Student: The site on FliW, a flagellar assembly factor from Bacillaceae, mixes aromatic and aliphatic side chains with charged loops. How does a minibinder cover the greasy parts while accommodating the polar groups beside them?

The target is: MKIQTQYFGEIDIHDDQRITFPTGIPGFQTETDFVLLNFDENPAFQLLQSITTAALAFVVINPFQFVTDYEIKLDEQLIKQLQIDEEADVLLLAFVTLNDALKSSTANLQAPIVVNQKRQLAKQFITHDSQYSTRELIFTTLSKAGEV

The starting binder is: NKSIKELLESLLLSARDNPMAVAEFVDFFASVYRKVVYEGEKVTKEELEMLKEAKKIFTESKRKAIKEMIKMILILGEMLFPGFSLEKLIKKQ

Co-folded model of the target and the binder:
Amino acid sequence: MKIQTQYFGEIDIHDDQRITFPTGIPGFQTETDFVLLNFDENPAFQLLQSITTAALAFVVINPFQFVTDYEIKLDEQLIKQLQIDEEADVLLLAFVTLNDALKSSTANLQAPIVVNQKRQLAKQFITHDSQYSTRELIFTTLSKAGEV
Amino acid sequence: NKSIKELLESLLLSARDNPMAVAEFVDFFASVYRKVVYEGEKVTKEELEMLKEAKKIFTESKRKAIKEMIKMILILGEMLFPGFSLEKLIKKQ
Repeated sequence: MKIQTQYFGEIDIHDDQRITFPTGIPGFQTETDFVLLNFDENPAFQLLQSITTAALAFVVINPFQFVTDYEIKLDEQLIKQLQIDEEADVLLLAFVTLNDALKSSTANLQAPIVVNQKRQLAKQFITHDSQYSTRELIFTTLSKAGEV
Repeated sequence: NKSIKELLESLLLSARDNPMAVAEFVDFFASVYRKVVYEGEKVTKEELEMLKEAKKIFTESKRKAIKEMIKMILILGEMLFPGFSLEKLIKKQ
């Protein structure tokens, strides 16, 4: 199918690239269908692009690239809502809040986006007892997963 | 001593594995853009030379990895500053 995007123009996506947020995203409850756009095969930054609204895209990151031992415990309600069968089917992303300078931008590591890649369902999962911040600096001296 | 072009190409290629390098490129171009857009501000000689070399790399490079990094930098810059354009920035000089 073809979709319109502000930054990539018209692009062609497959149905298996569709990510559905059954209850939308907080603040954007009517936006349910997104696609994850990459700048190359394994970028540090990705765009979570609305399929229906060309101007709506969120910057997201893989939290494991910034916190090597990142860990979130999924509750049973979320597992049922996303129809998660196996841990291997789960992809975690974090929303980035852009600031006046990109290097001062933050990620919400306390409320990751949980994606069931097999079922193509997602939700922002808000934790209440996480050791992580909603405003983690992502451009500090943190090492990438692996060697520094 | 490396040329500015060689330095920029090396930094762009390394930025795929270094998110701080990506941020530095985006913030550099955004800062130069702010200087040009606000009346009475002038870019330094060094900033202008880096801007000219970046444009040459953006338009002339045949390396896919460099083009992908340039695209990412431009998109992130536009998200920070709606209406940001490297092309417009260079034309104002």

Tutor: Every structure and outcome here is computed, not measured. The binder starts with two helices against the site. Helix 2 meets target F45, L102 and F139, while helix 4 meets target Y7, F8, F39, L47 and V59. Each candidate mutates the baseline, the best binder so far.

Student: What happens with V26M, M72D and L76K?

Tutor: The candidate ranks far worse, with no reliable pose. In the baseline, binder V26 touches target L102, M72 rests on target F39 and F45, and L76 grazes target V59 and L102. Burying charges there is probably costly, though no mutation is tested alone.

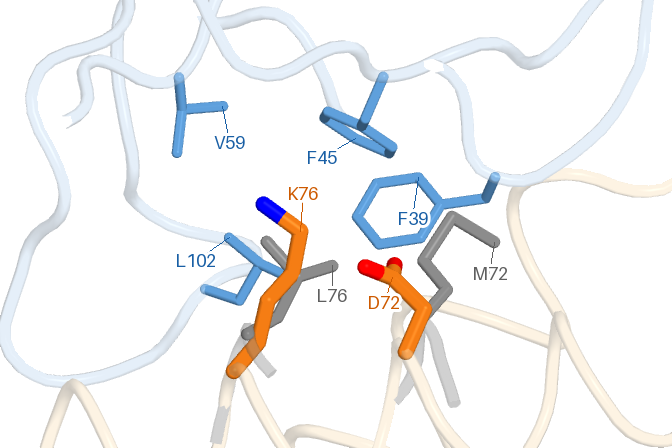
M72D and L76K are overlaid on the baseline pose near target F39, F45, V59 and L102, with old side chains gray, new ones orange and target residues blue. Here and below, any dashes link polar atoms that lie close in one sampled model; the text follows the consensus of the predictions, so the two can differ.

Student: And L80M, in helix 4?

Tutor: Predicted binding is improved, making this the baseline. Leucine contacts target L98 and L102; methionine keeps both and adds A101. Its longer, flexible chain may follow that loop more closely. Binder F81 also reaches target D100, although binder M72 loses target F45.

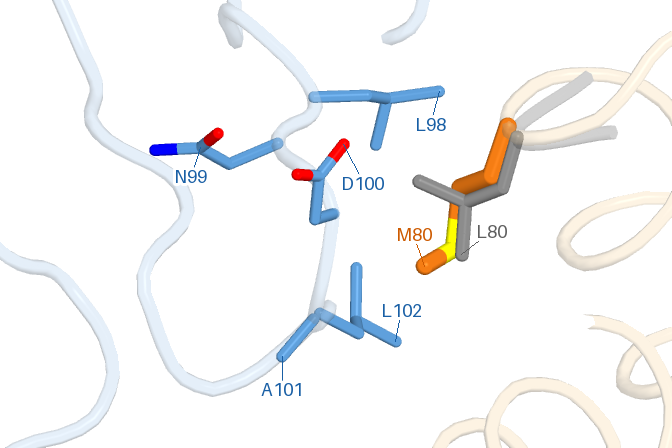
L80M is shown with target L98, N99, D100, A101 and L102.

Student: What about L11K?

Tutor: Predicted binding is essentially unchanged, so the baseline stays. Neither leucine nor lysine at this helix 1 position makes a lasting target contact.

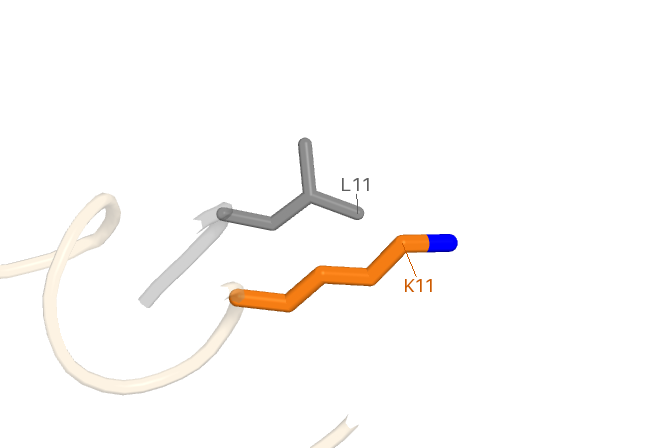
L11K is shown with no target residue close enough to draw.

Student: Suppose we combine A23P, D27E and E78Q.

Tutor: That ranks far worse, and no placement is dependable. Baseline A23 sits against target L102 and F139, D27 hydrogen-bonds to the backbone of target L102 and K103, and E78 leans on target Y7. Proline could distort helix 2, and glutamate could overshoot those backbone groups.

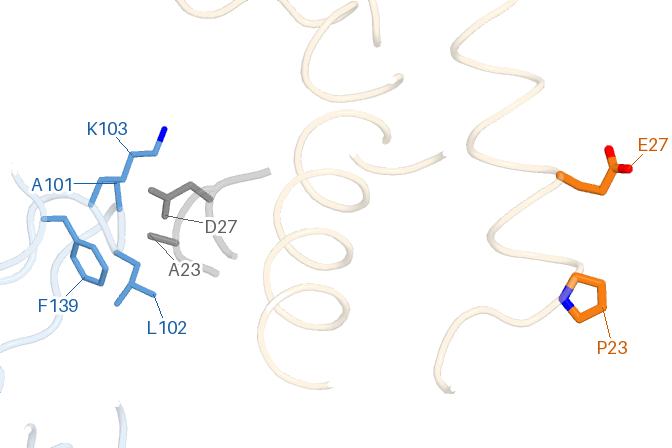
A23P and D27E are overlaid on the baseline pose beside target A101, L102, K103 and F139.

Student: How do D17H, D27M and I75Y fare?

Tutor: Predicted binding is greatly reduced, leaving the pose uncertain. Binder D17 only brushes the target around N42. Methionine cannot reproduce D27's hydrogen bonds, and tyrosine may crowd the space I75 occupies among target Y7, F8 and F39. Their separate effects are unknown.

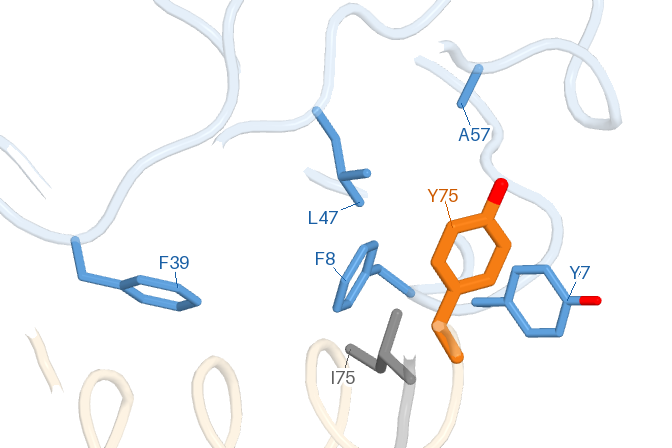
I75Y is shown with target Y7, F8, F39, L47 and A57.

Student: And D27K with E78H?

Tutor: The pair ranks far worse, without a credible pose. Lysine cannot accept hydrogen bonds from the target backbone as aspartate can, and it brings positive charge near target K103. Replacing binder E78, against target Y7, may also contribute.

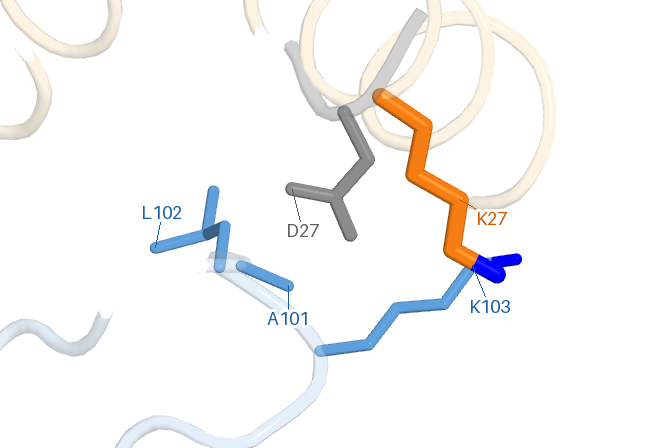
D27K is overlaid on the baseline pose near target A101, L102 and K103.

Student: What comes of R16F, P19T, E78I and F81I?

Tutor: Predicted binding is sharply reduced, with no trustworthy pose. Phenylalanine cannot keep binder R16's salt bridge to target E41. The other mutations replace P19 against target A44 and F66, E78 against target Y7, and F81 against target D100. Any could matter.

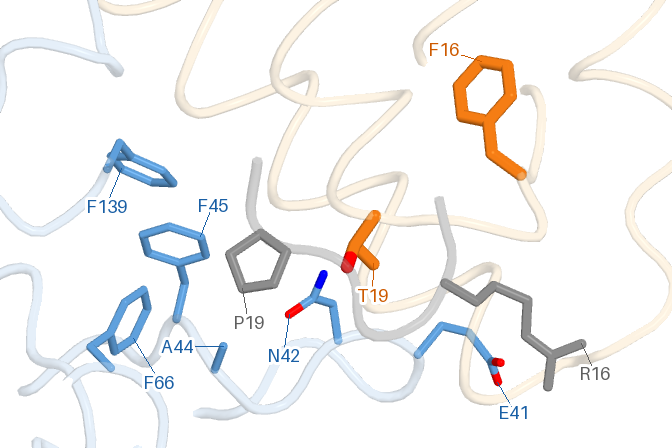
P19T and R16F are overlaid on the baseline pose near target E41, N42, A44, F45, F66 and F139.

Student: How about V32I, I75V and K91E?

Tutor: This candidate ranks better and becomes the baseline. Binder positions 32 and 91 stay off the interface. At 75, the smaller valine keeps target Y7 and F8 but gives up F39, while binder M72 regains target F45. Trimming may let helix 4 settle, though the credit belongs to the group.

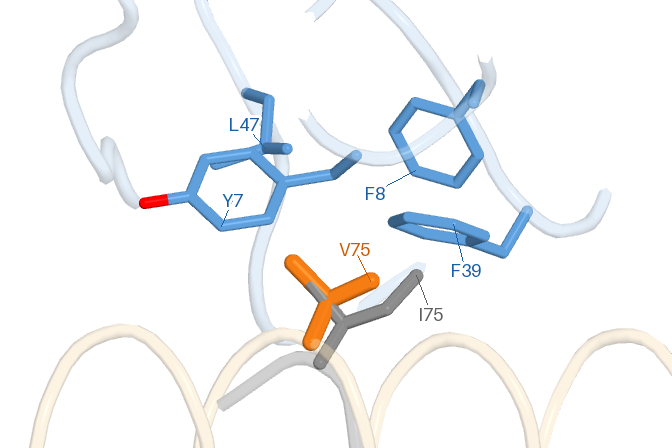
I75V is shown with target Y7, F8, F39 and L47.

Student: What do L11K, M20E, F58A and E68S do?

Tutor: They improve predicted binding, and all are carried forward. Binder positions 11 and 58 have no persistent target contact. E20 keeps methionine's contact with target F139 but loses K103, which now forms a salt bridge with binder E24. S68 still touches target F39, and binder M72 adds target L47. Removing the charge at 68 may help, since it starts out near target D40, but that change is not isolated.

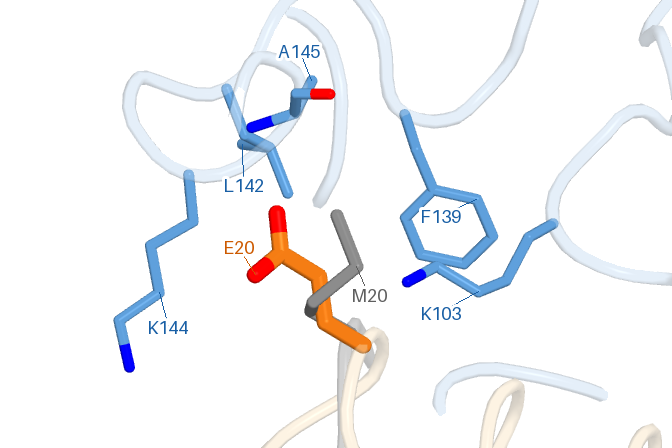
M20E is shown with target K103, F139, L142, K144 and A145.

Student: And E20Q with M79V?

Tutor: Those rank far worse, and the pose moves. Binder M79 reaches target Y7, L47 and V59; valine touches Y7 and L98 instead, apparently too short to reach the strands. Binder Q20 keeps target F139 and gains backbone hydrogen bonds to target I138 and T140, but binder E24 loses its salt bridge. New hydrogen bonds need not mean a better fit overall.

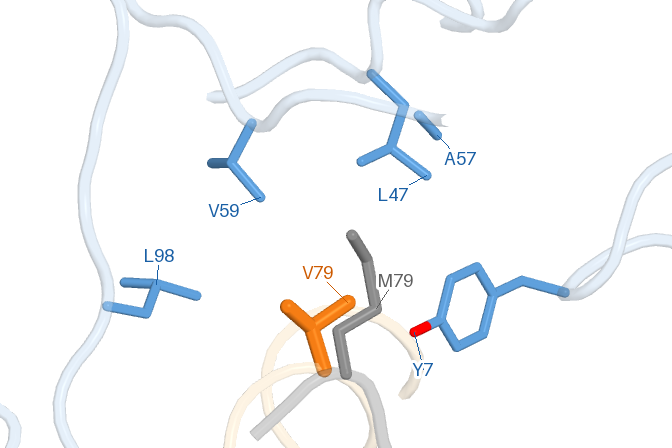
M79V is shown with target Y7, L47, A57, V59 and L98.

Student: What about E20Q, E24D, D27E and R34Q?

Tutor: Predicted binding is much reduced. Binder Q20 retains target F139, and D24 retains the salt bridge to target K103. Binder E27 also pairs with K103 but loses aspartate's backbone hydrogen bonds, while Q34 loses arginine's bond to the target D100 backbone. This suggests that charge pairing cannot replace precise backbone recognition, although position 27 never changes alone.

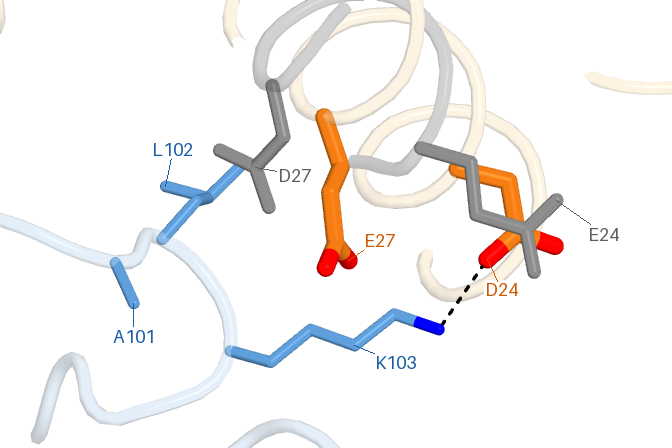
D27E and E24D are shown with target A101, L102 and K103.

Student: What happens with A21V and F28Y, in helix 2?

Tutor: The result ranks better and is the new baseline. Neither position holds a target contact before or after. Elsewhere, binder R16 forms a salt bridge with target D40 and binder A23 touches target K103, while binder E24 loses K103 and binder K71 loses target F8. The contacts do not clearly explain the gain.

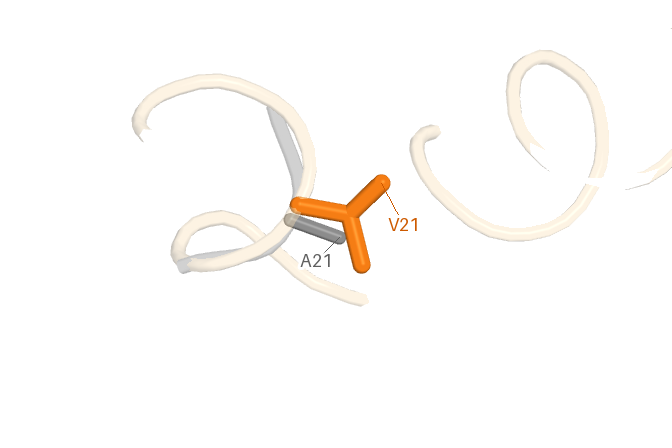
A21V is shown with no target residue close enough to draw.

Student: And K5R, S10E, V22I and K71F?

Tutor: Predicted binding is reduced. Binder positions 5 and 10 remain away from the target, and I22 touches target F45 as valine does. F71 gains target F8 and F39, where lysine has no stable contact, but binder V75 loses F8. The ring may be competing with its neighbour.

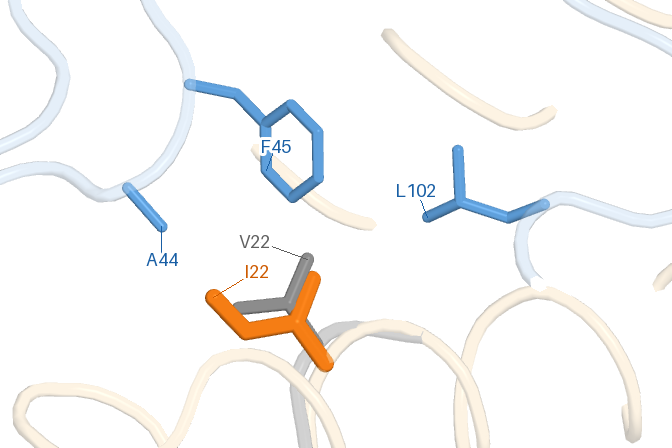
V22I is shown with target A44, F45 and L102.

Student: How does N1S do with V22I and K71F?

Tutor: It ranks far worse. Binder position 1 stays clear of the target, I22 loses target F45, and F71 touches target F8. Binder D17 also approaches target D40, which may cause repulsion.

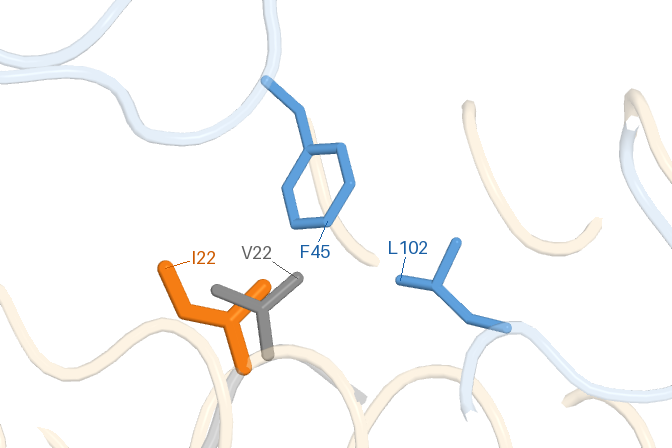
V22I is shown with target F45 and L102.

Student: And just V22I and K71F?

Tutor: Predicted binding is strongly reduced. Binder I22 keeps target F45 and F71 reaches target F8 and F39, but binder M80 and F81 both lose target D100. The pair alone is enough for the drop, perhaps because its bulk changes how the helices sit. Which mutation is responsible remains open.

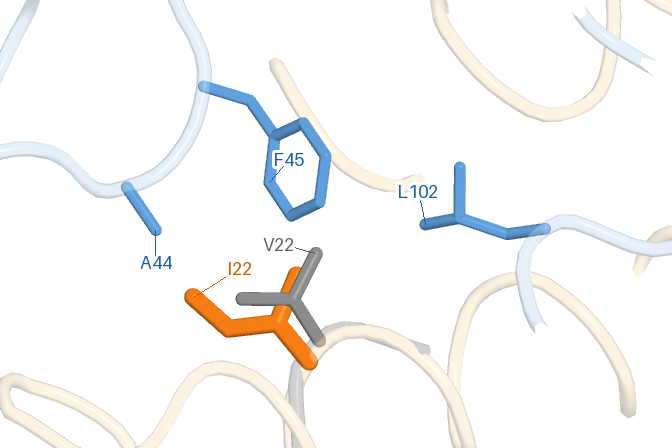
V22I is shown with target A44, F45 and L102.

Student: Which design is best overall?

Tutor: The one reached with A21V and F28Y, which also carries L80M, V32I, I75V, K91E, L11K, M20E, F58A and E68S. It ranks far better than the start, with a confidently predicted interface.

Its sequence is: NKSIKELLESKLLSARDNPEVVAEFVDYFASIYRKVVYEGEKVTKEELEMLKEAKKIATESKRKAIKSMIKMILVLGEMMFPGFSLEKLIEKQ

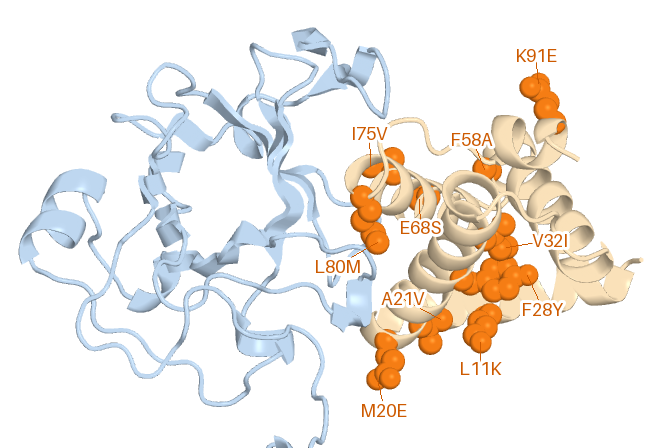
The final complex shows the target in pale blue, the binder in pale orange and side chains that differ from the start as orange spheres.

Student: So what does this target want?

Tutor: The predictions favor a fitted hydrophobic face. On binder helix 4, that means methionine at 72 against target F39, F45 and L47, at 79 reaching target L47 and V59, and at 80 along target L98 to A101. Compact V75 suits target Y7 and F8, with L76 beside target V59. On helix 2, small nonpolar P19, V22, A23 and V26 cover target F66, F45, F139 and L102.

At the edges, they favor binder D27 for the backbone of target L102 and K103, binder R34 for the target D100 backbone, and binder R16 beside target D40, with neutral S68 and E78 retained on helix 4. They disfavor candidates with charges at 72 and 76, proline at 23, a replacement for D27, a shortened 79, or added bulk at 22 and 71 together. Those warnings all come from combined mutations, so individual blame remains an inference.